# Designing a nanobody against a CPZ-55 prophage protein

The target is the CPZ-55 prophage protein from Escherichia, possibly just one domain of it. The binder is a 113-residue nanobody. All structures and binding outcomes here come from computed models of the complex, with nothing measured.

Target sequence: MLALRVVFGIARTVAERVSDLKHSPLSEQPLKRQMLRLWAEYSLGTINRLIAGKLKDGSSLHECSPDEKEFVKRLKLIRADIHSQLASVGCDLED

Starting nanobody: EVQLVESGGGVVQPGGSLRLSCVASRIDLSLYVMAWYRQTPGNQRDWLATIFPSGVTFYADSVKGRFTVSRDNAKNTVYLQMNSLRPEDTALYYCRDDVLDYWGQGTLVTVSS

Structure prediction before any mutation:
Amino acid sequence: MLALRVVFGIARTVAERVSDLKHSPLSEQPLKRQMLRLWAEYSLGTINRLIAGKLKDGSSLHECSPDEKEFVKRLKLIRADIHSQLASVGCDLED
Amino acid sequence: EVQLVESGGGVVQPGGSLRLSCVASRIDLSLYVMAWYRQTPGNQRDWLATIFPSGVTFYADSVKGRFTVSRDNAKNTVYLQMNSLRPEDTALYYCRDDVLDYWGQGTLVTVSS
């Protein structure tokens, strides 16, 4: 439950910030792009740790059950969508 | 459960300074992207400043040069130093974990003669 809330929240935030960047004045876009790229790096890192089952910062986000393969497939699909949205504004990041 | 608690708000005259604090429990703040927002009645929350784990910071144009966000990892605390305060800075100020989407309850700043 908590893992899905975090990942959906990140996906929603990406959609909002990509849309905001696209509708921003050109003079503001370079700074907004830099911020989005940095923010996305840490946010994708969180998703990657959830996929790998390695979130260890004292959070209870790592509570995956034995039926993890289908759950992980869903997380990977959401991650792919996030990468696609980031690419649309020049924020390509490595997995 | 993750908890963020803001403090340091109060009443100050124009041109004055305040330092807001945001203390976290149950997470290590040094690992997360942290941000400050403010809200006036009838408006959406406005972004003010962001600090990344690397120490890199970003500011909204309205506060750039007057506000400084910083972090003290030993105290698990993020600060907002507010200088040259103006009446339009009057608002409820919030700390946020910008990735995990946790918010504090806010601390009130009033800038009045």

Numbering runs sequentially along each chain, without an antibody scheme.

The starting design sits against a helical, largely hydrophobic surface. Its CDR2 loop covers target L31, Q34, M35, L38, W39 and Y42, helped by V33 in CDR1 and W47 in the framework. CDR3 reaches target V6 and I10, and places both D98 and R96 near the target's positively charged R17. This nanobody is the current lead as we begin.

## Design 1

The substitutions are Y32→I, P53→S and L100→W. Binder P53 rests against target Y42 and L100 against V6, while Y32 has no consistent partner. The result is a large predicted loss, and the model cannot place the binder reliably. Serine gives up proline's rigidity and tryptophan needs more room than leucine, so either could contribute.

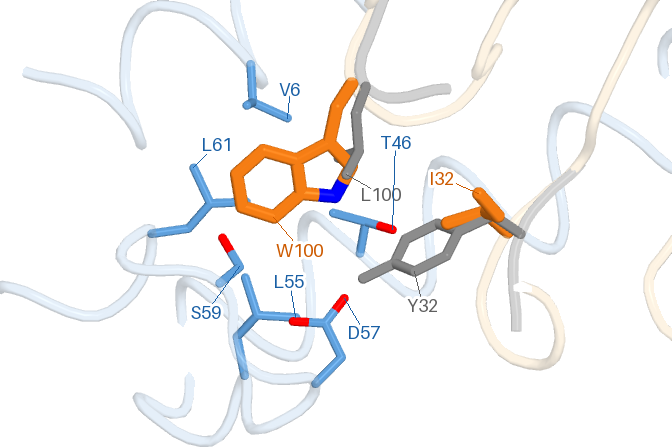
L100→W and Y32→I overlaid on the starting pose near target V6, T46 and L61, with old side chains gray, new ones orange and target residues blue. Only one of the repeated predictions is pictured each time, with dashes for its possible hydrogen bonds; the description keeps to bonds found in a majority of the models.

## Design 2

F52→L changes a ring nestled among target L38, W39 and Y42, and D98→H changes a residue that forms a salt bridge with R17 and a backbone hydrogen bond with W39. The pair is predicted to impair binding severely, leaving the pose uncertain. Leucine probably covers the aromatic patch less fully, though the histidine may also matter.

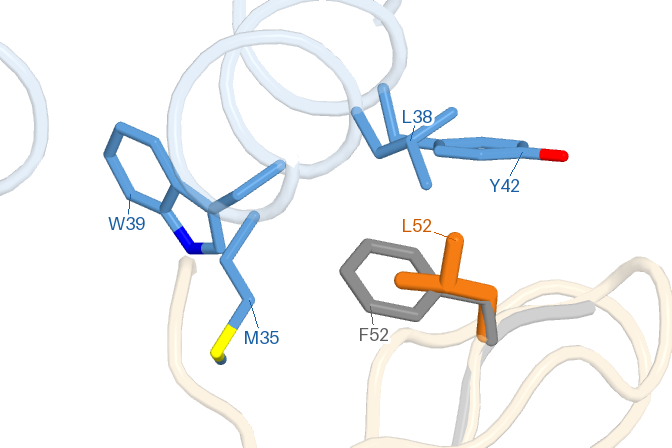
F52→L overlaid on the starting pose beside target L38, W39 and Y42.

## Design 3

Next come F58→R, D98→E and L100→N. Binder F58 lies across target L31, Q34 and M35, D98 pairs with R17, and L100 meets V6. A steep predicted loss follows, with no dependable placement. Glutamate preserves the charge, but the other substitutions bring polar groups to greasy surfaces, a plausible cost.

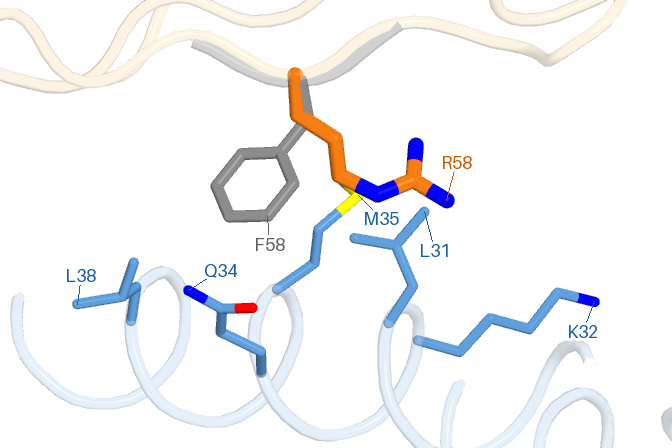
F58→R overlaid on the starting pose near target L31, Q34 and M35.

## Design 4

F58→Y, D98→N and L100→I revisit those contacts with the target's M35 patch, R17 and V6. This combination is predicted to impair binding greatly, and the binder's position is unresolved. Each swap is chemically modest, and no contacts are available to explain the result.

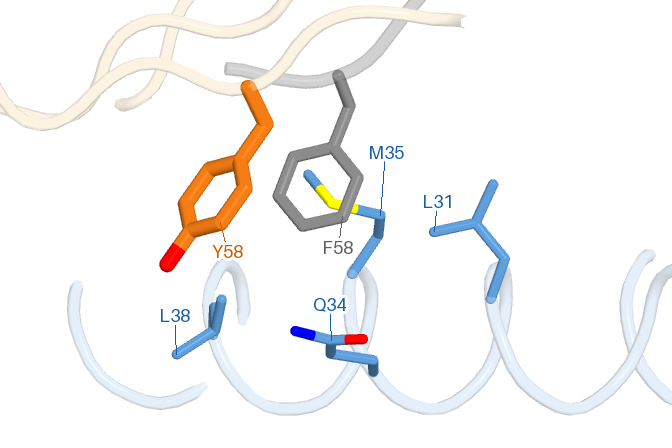
F58→Y beside target L31, Q34, M35 and L38.

## Design 5

F52→W alters the binder's contact with target L38, W39 and Y42, and L100→Y its contact with V6. The predicted loss is large, and no convincing complex emerges. Both side chains grow, so crowding is one possible explanation.

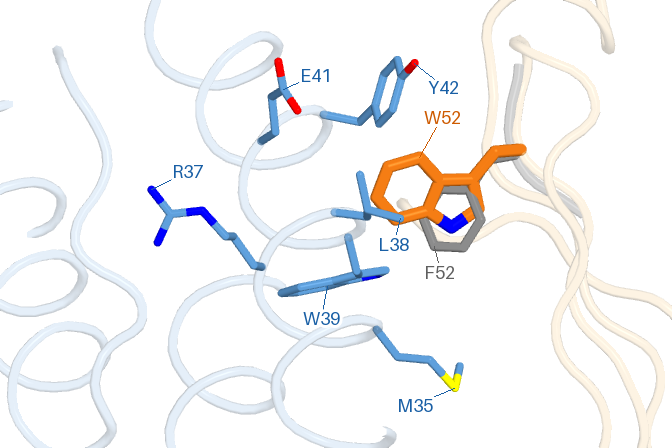
F52→W overlaid on the starting pose among target L38, W39 and Y42.

## Design 6

F52→L, P53→D and F58→N all fall in CDR2, where the original residues span the target from L31 and M35 to Y42. Together they are predicted to impair binding badly, and the model settles on no trustworthy arrangement. Losing aromatic surface while putting a charge beside Y42 may leave the loop too little to bury.

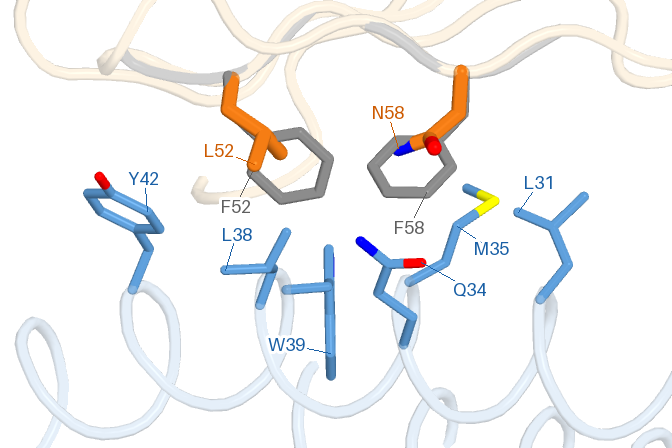
F52→L and F58→N overlaid on the starting pose along target M35, L38, W39 and Y42.

## Design 7

F58→Q replaces the ring over target L31, Q34 and M35, while D98→S replaces the partner of R17. The outcome is a heavy predicted loss with an uncertain pose. A hydrophobic contact and a charge pair are altered at once, so their effects cannot be separated.

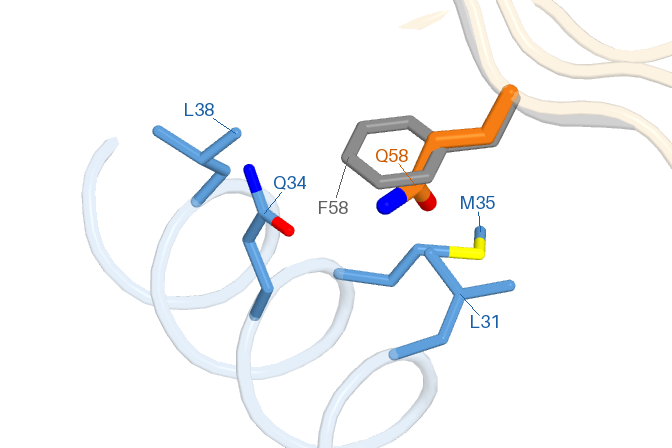
F58→Q overlaid on the starting pose near target L31, Q34 and M35.

## Design 8

Here R26→G accompanies F52→L and F58→S. Binder R26 makes no regular contact, whereas the phenylalanines cover the target helix around M35 and W39. Binding is predicted to be greatly impaired, with no reliable docking. Reduced hydrophobic coverage is a candidate cause, as is a more flexible CDR1.

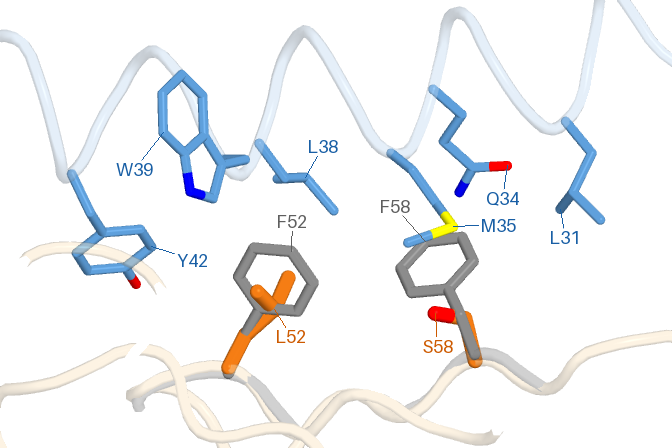
F52→L and F58→S overlaid on the starting pose along target M35, L38, W39 and Y42.

## Design 9

This design combines Y32→P, P53→A and L100→T. Binder Y32 has no stable partner, P53 touches target Y42, and L100 touches V6. It brings a major predicted loss, and the placement is doubtful. Adding proline to one loop and removing it from another could reshape both, while threonine offers V6 less nonpolar surface.

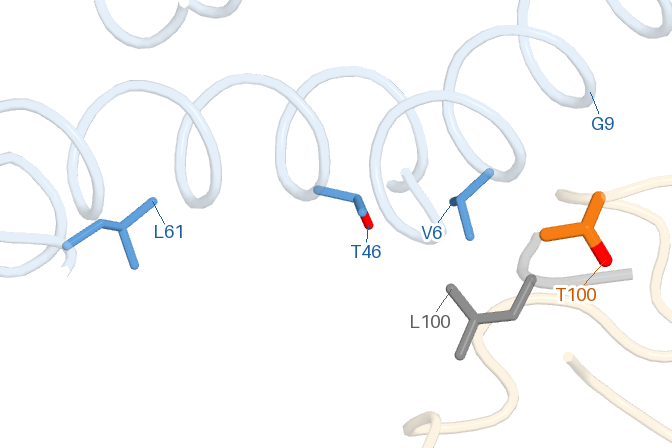
L100→T near target V6, G9, T46 and L61.

## Design 10

D28→N changes a binder residue with no lasting target contact, and V99→H changes one that leans on target I10. These are predicted to impair binding sharply, leaving no credible pose. A larger, polar ring may fit poorly in valine's hydrophobic spot, although D28→N could act indirectly.

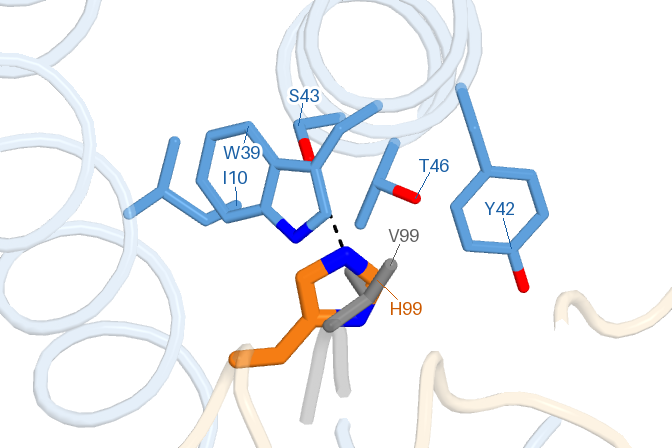
V99→H near target I10, W39 and Y42.

## Design 11

Y32→D is paired with F58→R. The binder's tyrosine has no consistent contact, and its phenylalanine covers target L31, Q34 and M35. The predicted loss is severe, and the complex is poorly defined. Charges can be costly near a nonpolar interface, which may apply at either position.

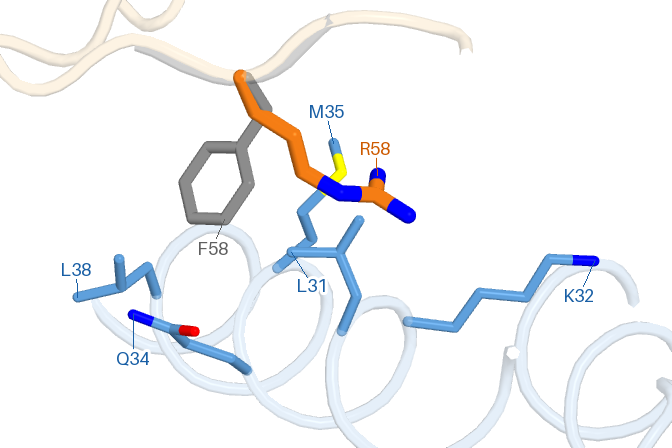
F58→R overlaid on the starting pose beside target L31, Q34 and M35.

## Design 12

The substitutions are L29→I, V33→P and F58→G. Binder L29 has no regular partner, V33 meets target Y42, and F58 covers the patch around M35. The result is a large predicted gain, and this design becomes the current lead, carrying all three forward.

The binder shifts. Its P33 touches both W39 and Y42, G58 only grazes M35, and I29 still has no steady role at the interface. Binder F52 extends to M35, and binder L31 gains a backbone hydrogen bond with Y42. D98 trades its backbone hydrogen bond with W39 for one with R12, and R96 moves away from the like charge of R17.

Proline may brace CDR1 against the aromatic patch while glycine makes room for the shift. Neither is tested alone, but the ring at position 58 is evidently dispensable in this combination.

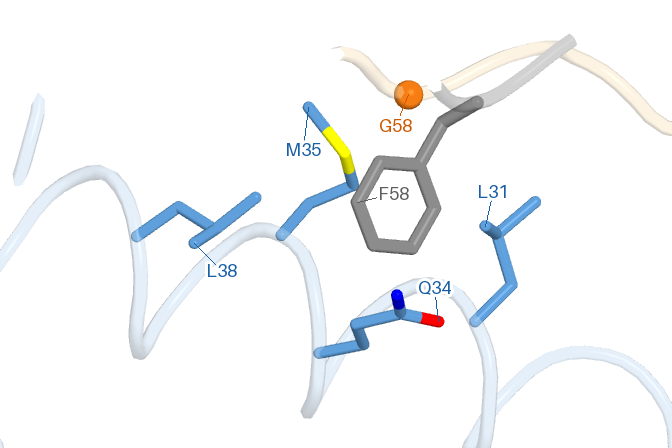
F58→G beside target L31, Q34, M35 and L38.

## Design 13

Y32→F and Y102→V come next. In the current lead, binder Y32 rests on target V6 and Y102 hydrogen-bonds to R5. The pair is predicted to improve binding, and both substitutions join the lead.

F32 keeps the V6 contact, V102 merely brushes R5, and binder V99 loses touch with Y42. Removing a hydroxyl may suit the nonpolar surroundings of V6, but the contacts alone do not explain the gain.

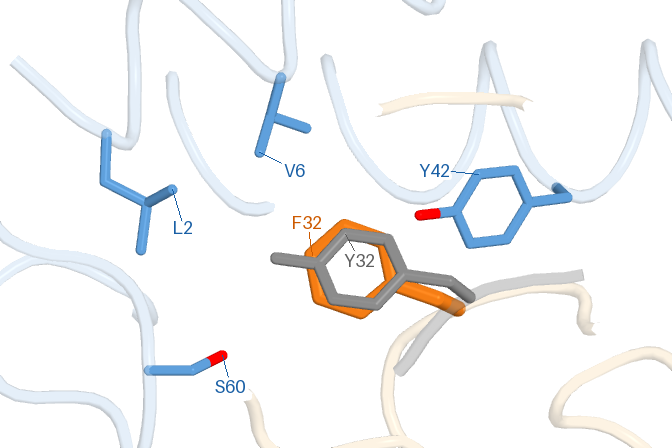
Y32→F near target L2, V6 and Y42.

## Design 14

This design makes V56→D, D98→N and V102→Y. Binder V56 contacts target L38, D98 engages R12, R17 and W39, and V102 just reaches R5. Predicted binding is essentially unchanged, so the current lead stays.

D56 still meets L38 but sits near the like charge of target E41. N98 retains the R12 backbone hydrogen bond and W39 contact without the salt bridge, and Y102 restores the hydrogen bond to R5. These effects may offset one another, or each may be small.

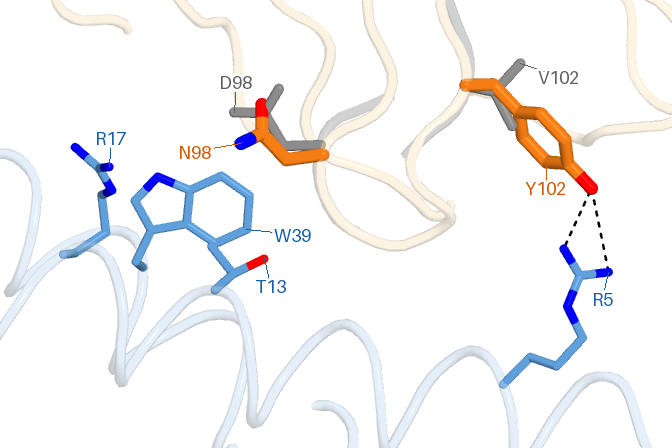
D98→N and V102→Y with target R5, T13, R17 and W39.

## Design 15

F32→Y alters the ring against target V6, and D98→N the residue engaging R12, R17 and W39. There is no appreciable predicted gain or loss, and neither is kept.

Y32 still touches V6. N98 holds on to R12 and W39 and adds a hydrogen bond to T13. Elsewhere, binder D101 meets R12 and L100 leaves V6. The R17 salt bridge appears optional in this pose, perhaps because asparagine preserves the other interactions.

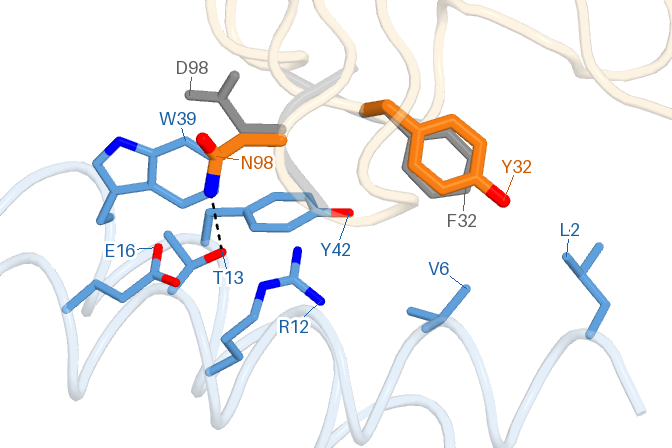
D98→N and F32→Y with target V6, R12, T13 and W39.

## Design 16

F32→E, F52→L and L100→N are made together. Binder F32 contacts target V6, F52 spans M35, L38, W39 and Y42, and L100 lies against R5 and V6 with a backbone hydrogen bond to R5. They produce a large predicted loss, so the lead is retained.

The nanobody is modelled in a different pose. E32 has no consistent partner, L52 lands on target F8, A11, I78 and D81, and N100 skims S19, K22 and H23. Weakening both hydrophobic anchoring regions at once probably makes the original site unattractive.

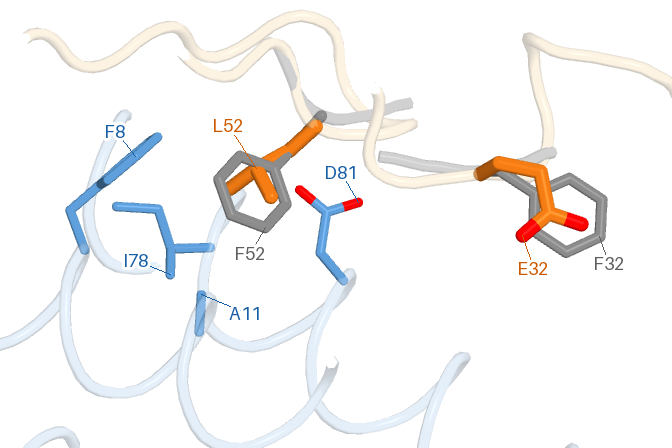
F52→L and F32→E with target F8, A11, I78 and D81, the previous binder overlaid on the new pose.

## Design 17

The substitutions are F32→V, P33→M and P53→W. Binder F32 meets target V6, P33 meets W39 and Y42, and P53 meets Y42. They are predicted to impair binding drastically, and the pose becomes unreliable. All the replacements are hydrophobic, which suggests that shape and loop rigidity matter too.

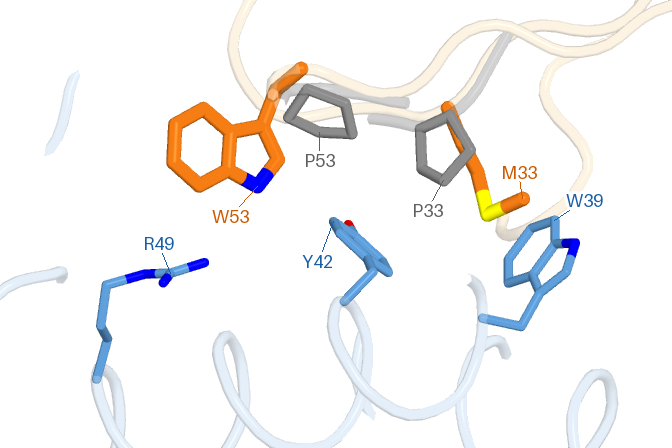
P53→W and P33→M overlaid on the lead's pose near target W39, Y42 and R49.

## What this target wants

The best design overall is design 13, which carries L29→I, Y32→F, V33→P, F58→G and Y102→V. It shows a large predicted gain over the start, and its interface is modelled with confidence.

Final nanobody: EVQLVESGGGVVQPGGSLRLSCVASRIDISLFPMAWYRQTPGNQRDWLATIFPSGVTGYADSVKGRFTVSRDNAKNTVYLQMNSLRPEDTALYYCRDDVLDVWGQGTLVTVSS

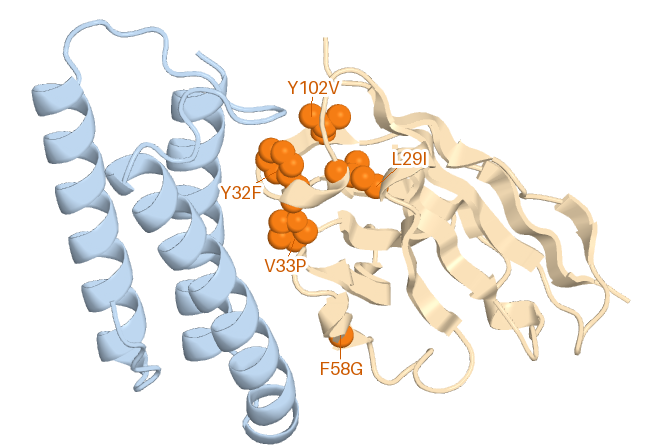
The final complex, with the target pale blue, the binder pale orange and the side chains that differ from the start as orange spheres.

The predictions favor close hydrophobic coverage of target M35, L38, W39 and Y42. The binder supplies phenylalanine at 52, compact prolines at 33 and 53, and support from W47 and V56. Glycine at 58 belongs to the favored combination, although its own contribution is unknown.

Along the target's first helix, the models favor an aromatic residue at binder position 32 and aliphatic V99 and L100 around V6. Backbone hydrogen bonds tie binder positions 98 and 99 to R12, 100 to R5, and 31 to Y42. In this pose, position 98 accepts aspartate or asparagine, and 102 valine or tyrosine.

The predictions argue against resizing F52, replacing the prolines, or putting polar or bulky side chains at 99 and 100. Those substitutions always come with others, so these are cautions about combinations rather than verdicts on single residues.